The binder covered a largely helical surface of the P2X purinoreceptor 7 intracellular domain-containing protein from Pelobatoidea. Aliphatic and aromatic side chains lined this surface, accompanied by several acidic residues, and the 76-residue minibinder laid two helices against it.

Target sequence: MINQPTVYLDPLLTDPRCDPREVQQAAVEEEERLSNTDWCICGKCVQMPTTEESVCCHEFQNIKEKFGEDTKCICEDPYVQESLVDREITIQLYRYGMSFLRKRFRSVAQMKESDFRKTAYRAFTMWVYGYLGPRRRRPIPACVVKHIREAFPSPDNTYMGFIYANSDGNAVDFY

Starting binder sequence: SYLEIIKRELEELLANLLAILARKKKEKMAQLKAEFANGDVTLKQFKQNAKNIVNWHATMVRASTELVGKMWKQHQ

The predicted pose of the binder on its target:
Amino acid sequence: MINQPTVYLDPLLTDPRCDPREVQQAAVEEEERLSNTDWCICGKCVQMPTTEESVCCHEFQNIKEKFGEDTKCICEDPYVQESLVDREITIQLYRYGMSFLRKRFRSVAQMKESDFRKTAYRAFTMWVYGYLGPRRRRPIPACVVKHIREAFPSPDNTYMGFIYANSDGNAVDFY
Amino acid sequence: SYLEIIKRELEELLANLLAILARKKKEKMAQLKAEFANGDVTLKQFKQNAKNIVNWHATMVRASTELVGKMWKQHQ
Repeated sequence: MINQPTVYLDPLLTDPRCDPREVQQAAVEEEERLSNTDWCICGKCVQMPTTEESVCCHEFQNIKEKFGEDTKCICEDPYVQESLVDREITIQLYRYGMSFLRKRFRSVAQMKESDFRKTAYRAFTMWVYGYLGPRRRRPIPACVVKHIREAFPSPDNTYMGFIYANSDGNAVDFY
Repeated sequence: SYLEIIKRELEELLANLLAILARKKKEKMAQLKAEFANGDVTLKQFKQNAKNIVNWHATMVRASTELVGKMWKQHQ
């Protein structure tokens, strides 16, 4: 009856096999959004590896405020379509960040695709919410993440994904 | 002061963004004019495509200005 799920389990759920009802409840919640896009209203989201990343632009009030009358997906906004993923524009935003952030930035000549992605993720968040402060993070809709990754792909198709602020590492490729 | 430094850097950022957008508009228009001269588009298509390029540029300028404005607002 009890099957060990093949999906990732929340490590805060103590030993999962000690309470099958808690493991089964957590696994059911992950399965409801994992392996499908039924939670997507906009029609542009893709499957994501975690529940936190499996979010539609319609689930965010601040993003819905950007919608026009006939907008079905935030990716229809010309800013998201073109400016957010324009390499020249992204380089300028990256240079501004270099001026006011720590010396961990690579030079512009040495930028990797992960630098472009991180800059684009942060530009989207700023465009929607403004400055959130150093300890606040918001997930980005899966459709926007897909759009950014298509423009700035990882060479080995691996990505850091969404990370809460209190679990930040030194990775340069998260949102 | 710190705020004056931030303001100057954001004004430079916006100027750089607007310069990029103006150059891209000129490039789009030059390409459209070449297509018309080559007979690749009709006069009706040329007029509509020119209008679309102008509208695209206005949209991008507005979005860039809004983004930089939000960057500035957070420092006030």

All structures and binding effects described here were computed, and none was measured. Each design applied substitutions to the incumbent, the best binder up to that point.

## Design 1: p.Leu10Phe and p.His75Phe

Together, p.Leu10Phe and p.His75Phe appeared to improve predicted binding, and both were carried forward. Leu10 in helix 1 had rested on target Tyr96, which His75 in helix 2 only grazed. Both phenylalanines instead met target Phe100, suggesting a favorable aromatic cluster. Binder Glu12 gained packing and a hydrogen bond with Tyr96, while binder Ile6 and Glu9 left Phe100 and Met71 left Tyr96. Neither substitution could be credited alone.

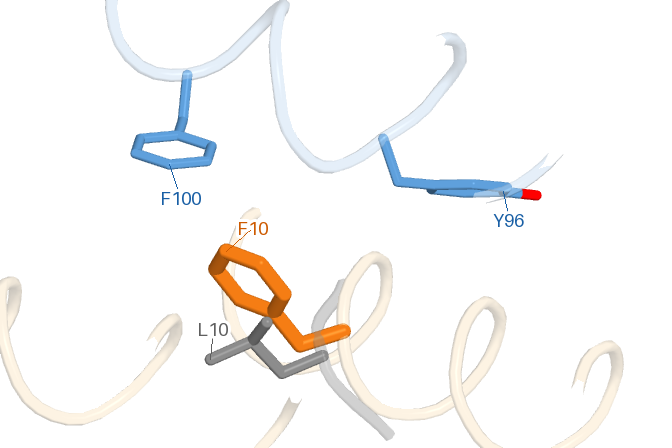
The p.Leu10Phe site with target Tyr96 and Phe100, showing the old side chain in gray, the new in orange and target residues in blue. Each close-up shows one of several predicted models, with close polar atoms joined by dashes; only those that persist from model to model count as bonds in the text.

## Design 2: p.Leu67Phe

Against the incumbent, p.Leu67Phe was predicted to give a far poorer binder. Leu67 in helix 2 had nestled among target Leu93, Met126 and Trp127. Phenylalanine exchanged Trp127 for target Ala123, and binder Lys70 lost its hydrogen bond to the Trp127 backbone. The larger, flat ring probably fitted this hydrophobic site badly, and leucine stayed.

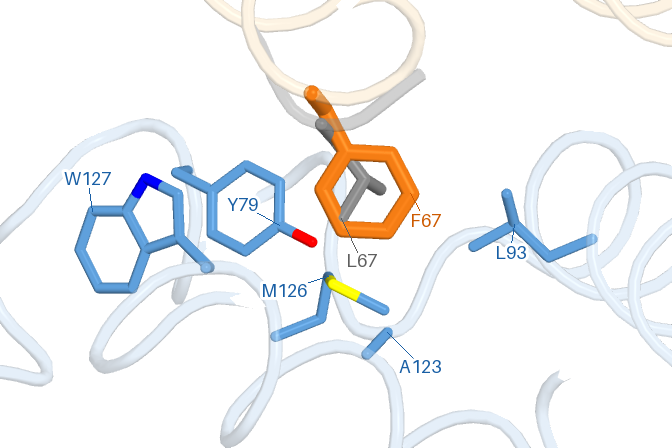
The p.Leu67Phe site among target Leu93, Ala123, Met126 and Trp127.

## Design 3: p.Ile20Lys and p.Phe75Tyr

For a binder carrying p.Ile20Lys and p.Phe75Tyr, affinity was expected to fall sharply. Ile20 in helix 1 had lain against target Glu88 and Ile89, and Phe75 against target Phe100. Both substitutions put polar groups at nonpolar contacts, but the variant could not be placed reliably, leaving the cause unresolved. Neither was kept.

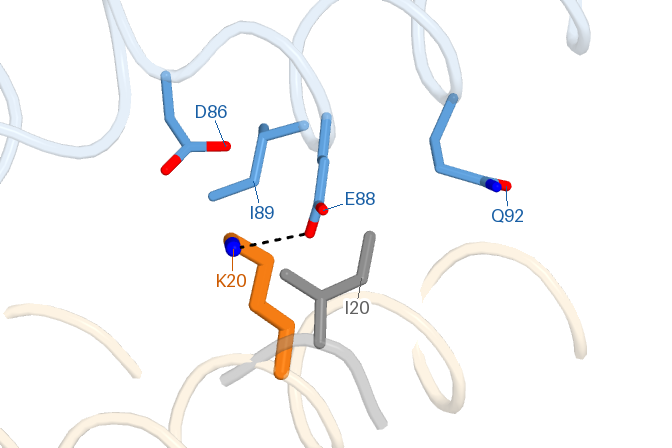
The p.Ile20Lys site beside target Asp86, Glu88, Ile89 and Gln92.

## Design 4: p.Glu9Met and p.Lys24Ser

The modelled complex bearing p.Glu9Met and p.Lys24Ser, both in helix 1, was likely looser than the incumbent's. Methionine preserved the contact of Glu9 with target Tyr96, whereas the short, neutral serine offered nothing in place of the salt bridge from Lys24 to target Asp86. That lost charge pair was the likelier cause, though it was not isolated. The incumbent stood.

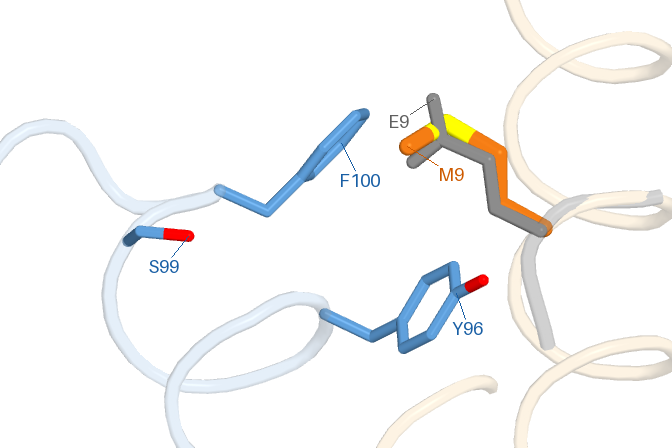
The p.Glu9Met site near target Tyr96, Ser99 and Phe100.

## Design 5: p.Glu66Trp and p.Met71Gln

With p.Glu66Trp and p.Met71Gln in helix 2, computed binding weakened greatly. Tryptophan reached target Trp127 but gave up the salt bridge between binder Glu66 and target Lys66. Met71 had touched target Gly97, Phe100 and Met126, of which the polar glutamine retained only Met126. Packing of binder Ile20 on target Ile89 and binder Lys70 on Met126 also disappeared. Either substitution could have contributed, and both were dropped.

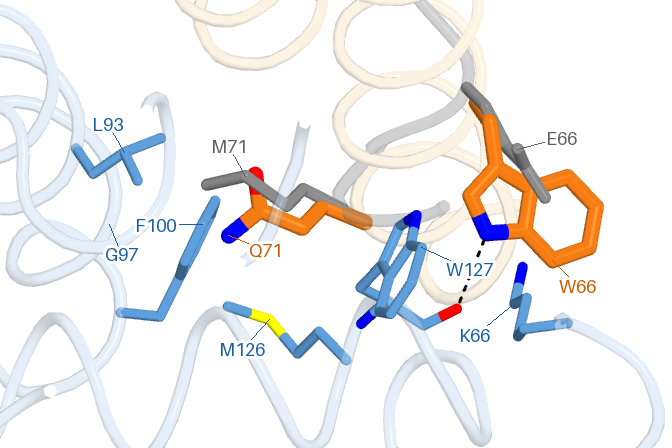
The p.Glu66Trp and p.Met71Gln sites with target Lys66, Gly97, Phe100, Met126 and Trp127.

## Design 6: p.Glu9Asp and p.Glu12Arg

The pair p.Glu9Asp and p.Glu12Arg appeared to have little effect on predicted binding and was not adopted. Both helix 1 positions still leaned on target Tyr96, although the hydrogen bond from Glu12 was gone. Tolerance of a charge reversal suggested that neither this bond nor an acid at position 12 was essential.

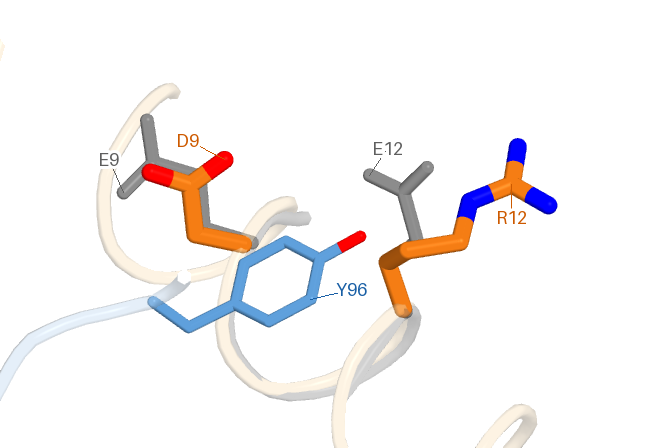
The p.Glu9Asp and p.Glu12Arg sites around target Tyr96, with the old binder superposed on the new pose.

## Design 7: p.Glu9Arg and p.Glu12His

Relative to the incumbent, p.Glu9Arg and p.Glu12His were predicted to leave binding essentially unchanged. Histidine reproduced the packing and hydrogen bond of Glu12 with target Tyr96. Arginine also stayed against that ring and added a hydrogen bond to the backbone of target Arg95. The extra bond brought no evident net benefit, and the glutamates remained.

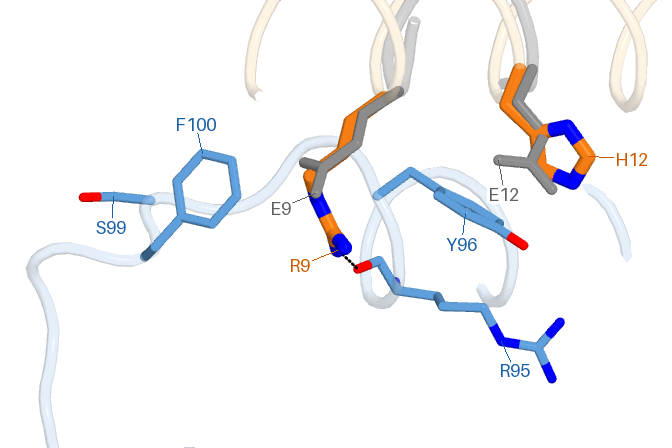
The p.Glu9Arg and p.Glu12His sites with target Arg95, Tyr96, Ser99 and Phe100.

## Design 8: p.Leu13Tyr and p.Leu17Trp

Were the binder to carry p.Leu13Tyr and p.Leu17Trp, its predicted affinity would drop steeply. One turn apart on helix 1, Leu13 had contacted target Gln92, Leu93 and Tyr96, and Leu17 target Ile89 and Gln92. Bulky rings may have crowded this seam, but no dependable binding arrangement emerged to confirm it. Both leucines were retained.

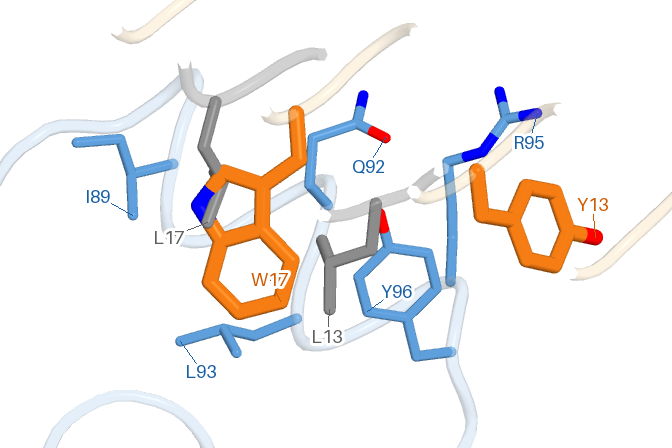
The p.Leu13Tyr and p.Leu17Trp sites opposite target Ile89, Gln92, Leu93 and Tyr96.

## Design 9: p.Ile20Met

The complex bearing p.Ile20Met was predicted to be much looser than the incumbent's. Its geometry was too uncertain to show what replaced the isoleucine's contacts with target Glu88 and Ile89. Because methionine is also hydrophobic, the result suggested that a compact, branched shape mattered here. Isoleucine stayed.

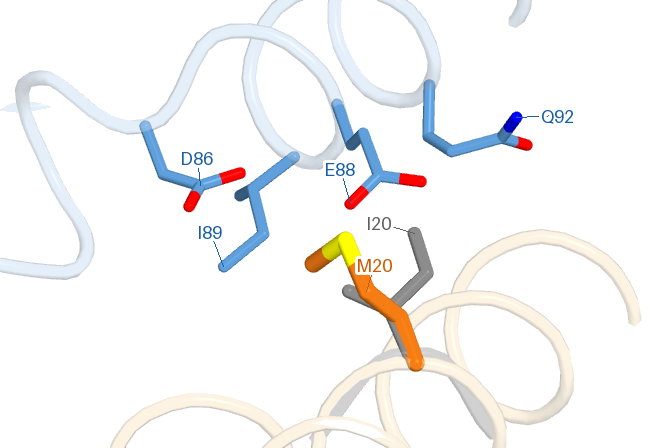
The p.Ile20Met site near target Glu88 and Ile89, with the variant superposed on the earlier pose.

## Design 10: p.Asn16Gln

With p.Asn16Gln, computed binding held roughly steady. Asn16 in helix 1 had both touched and hydrogen-bonded to target Gln92. Glutamine, one methylene longer, kept the contact without the bond, which therefore seemed to contribute little, perhaps because water could satisfy these amides instead. The incumbent was unchanged.

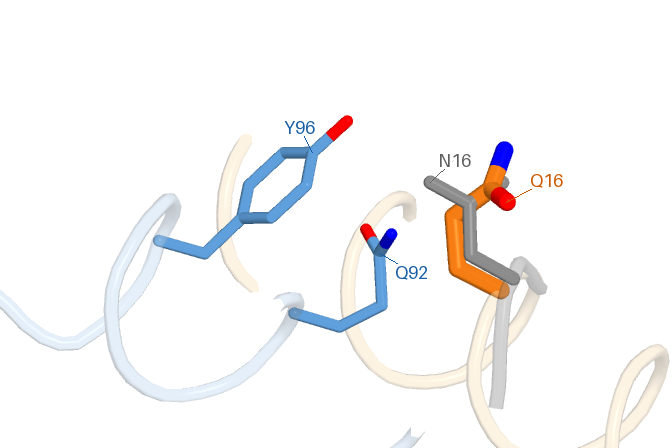
The p.Asn16Gln site beside target Gln92 and Tyr96.

## Design 11: p.Ile20Arg

The substitution p.Ile20Arg appeared to impair predicted binding and was set aside. Arginine preserved packing against target Glu88 and Ile89 and formed salt bridges with target Asp86 and Glu88. Target Glu82 lost its hydrogen bond to binder Trp56 but gained a salt bridge and backbone hydrogen bond with binder Lys24, while binder Lys70 bonded to the backbone of target Met126. These mostly favorable changes did not explain the decline. Desolvating and ordering a long, charged chain may have cost more than they returned.

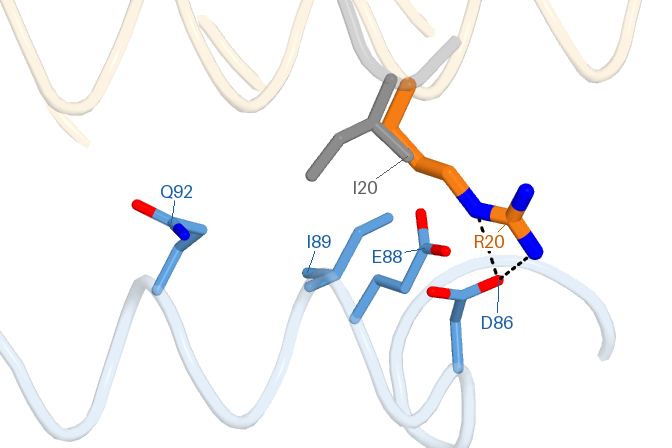
The p.Ile20Arg site with target Asp86, Glu88, Ile89 and Gln92.

## Design 12: p.Glu66Asn and p.Met71Leu

Compared with the incumbent, p.Glu66Asn and p.Met71Leu were predicted to yield a poorer binder. Neutral asparagine lost the salt bridge to target Lys66 and found no lasting partner. Leucine kept target Met126 but lacked the methionine's contacts with target Gly97 and Phe100. Lost charge, shorter reach or both could have been responsible, and neither substitution went forward.

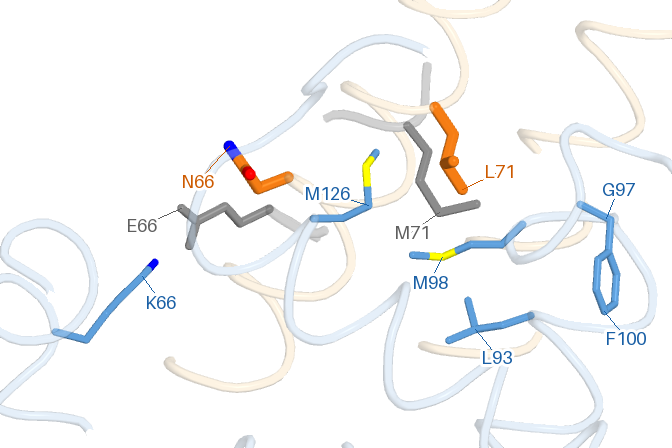
The p.Glu66Asn and p.Met71Leu sites with target Lys66, Gly97, Phe100 and Met126.

## Design 13: p.Phe10Trp and p.Leu67Glu

In a binder carrying p.Phe10Trp and p.Leu67Glu, affinity was expected to fall markedly. Tryptophan kept target Phe100 and added packing and a hydrogen bond with target Ser99. Glutamate, however, abandoned target Leu93 and Trp127 and scarcely reached Met126. The binder shifted, separating its Glu12 from target Tyr96 and its Leu13 from target Gln92. A charge at a hydrophobic site was the most plausible cause, although tryptophan could not be excluded. Both were discarded.

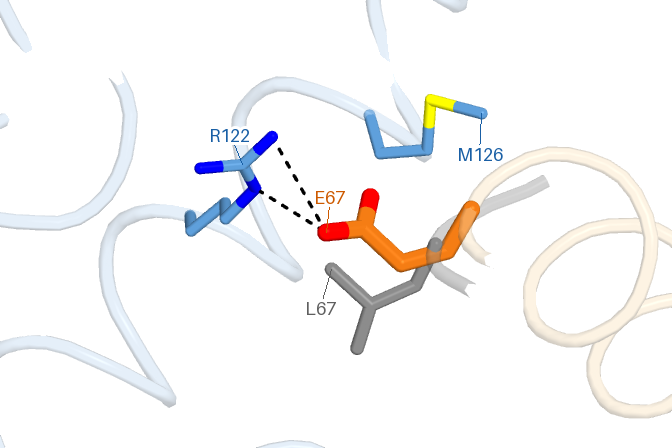
The p.Leu67Glu site near target Arg122 and Met126, with the old binder superposed on the new pose.

## Design 14: p.Glu12Arg and p.Leu17Arg

The modelled complex with p.Glu12Arg and p.Leu17Arg was likely far looser than the incumbent's. Arg17 hydrogen-bonded to target Ser83 instead of resting on target Ile89 and Gln92. The binder moved, position 12 lost target Tyr96, and Asn16 ceased packing against Gln92. Since design 6 had tolerated Arg12, the loss of nonpolar Leu17 was probably the main cause. The incumbent stood.

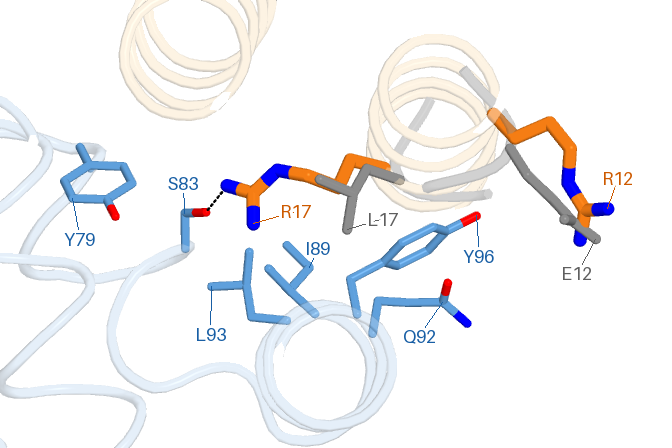
The p.Glu12Arg and p.Leu17Arg sites with target Ser83, Ile89, Gln92 and Tyr96.

## Design 15: p.Trp56Gly

With p.Trp56Gly, predicted binding improved, and this design became the incumbent. Trp56 in helix 2 had packed against and hydrogen-bonded to target Glu82, whereas glycine merely brushed target Pro78. Elsewhere, binder Asn16 gained a hydrogen bond to target Tyr96, and binder Lys24 and Ala63 gained packing against target Asp86 and Trp127, respectively, although binder Met60 left target Tyr79. Glycine usually destabilizes helices, but removing the bulky indole may have let the surrounding surfaces settle together.

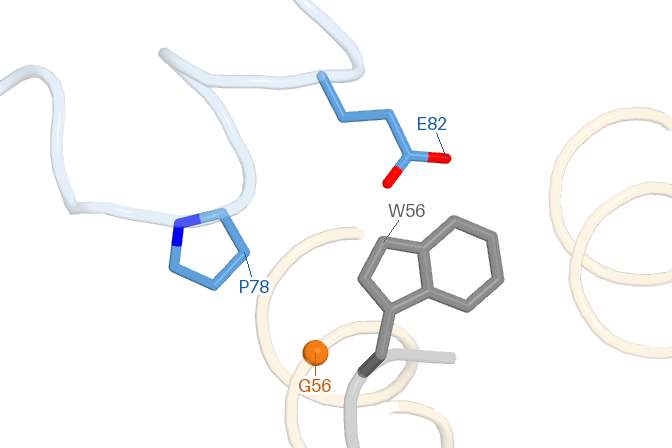
The p.Trp56Gly site beside target Pro78 and Glu82.

## Design 16: p.Gln74Met and p.Phe75His

Together, p.Gln74Met and p.Phe75His appeared to make little difference to computed binding and were not kept. At the end of helix 2, methionine retained target Tyr131 and traded the glutamine's hydrogen bond to target Arg102 for contact with target Phe100. Neither residue at position 75 engaged the target consistently. Binder Met71 gained target Met98, while binder Asn16 lost its bond to target Tyr96, so gains and losses may have cancelled.

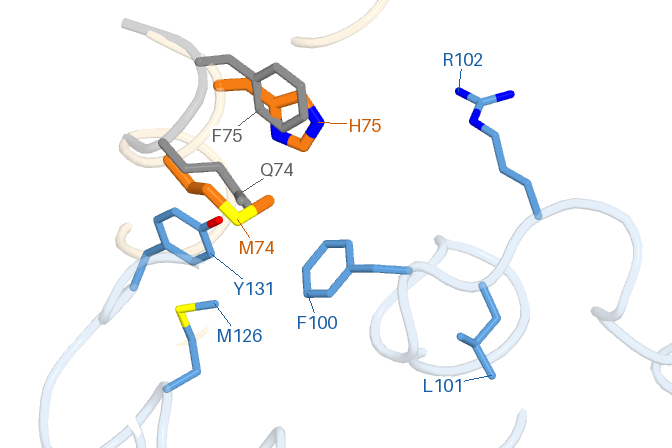
The p.Gln74Met and p.Phe75His sites with target Phe100, Arg102 and Tyr131.

## What the predictions favored

Design 15 was the best overall, combining p.Leu10Phe, p.Trp56Gly and p.His75Phe. It was predicted to bind far better than the starting binder, through a confidently modelled interface.

Final binder sequence: SYLEIIKREFEELLANLLAILARKKKEKMAQLKAEFANGDVTLKQFKQNAKNIVNGHATMVRASTELVGKMWKQFQ

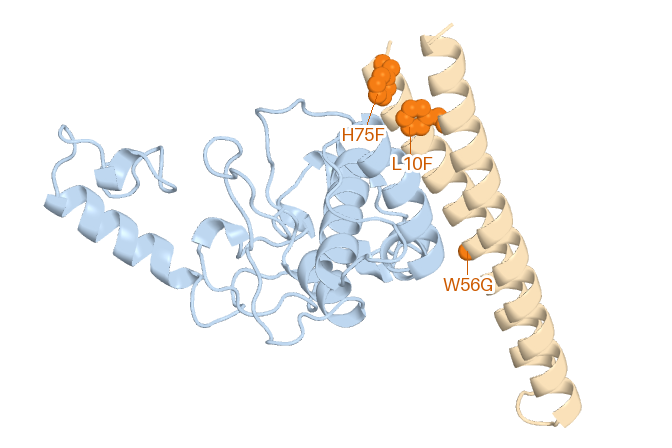
The final complex, with the target in pale blue, the binder in pale orange and side chains differing from the start as orange spheres.

The predictions favored an interface carried by branched aliphatic side chains: binder Leu13, Leu17 and Ile20 along the target helix from Glu88 to Tyr96, and binder Leu67 against target Leu93, Met126 and Trp127. Every design that put an aromatic, charged or more flexible residue at these positions fared worse, with single substitutions isolating the effect at 20 and 67. Paired substitutions gave less direct support for keeping binder Met71, a base at 24 facing target Asp86, and an acid at 66 facing target Lys66.

Binder positions 9, 12 and 16 accepted other polar residues, and 74 and 75 tolerated a joint change. Phenylalanines at 10 and 75 helped as a pair, although neither held a steady target contact in the final model. At 56, glycine was preferred to tryptophan. Overall, the predictions favored preserving close nonpolar fit and avoiding bulk or charge within it, even where a substitution offered new hydrogen bonds or salt bridges.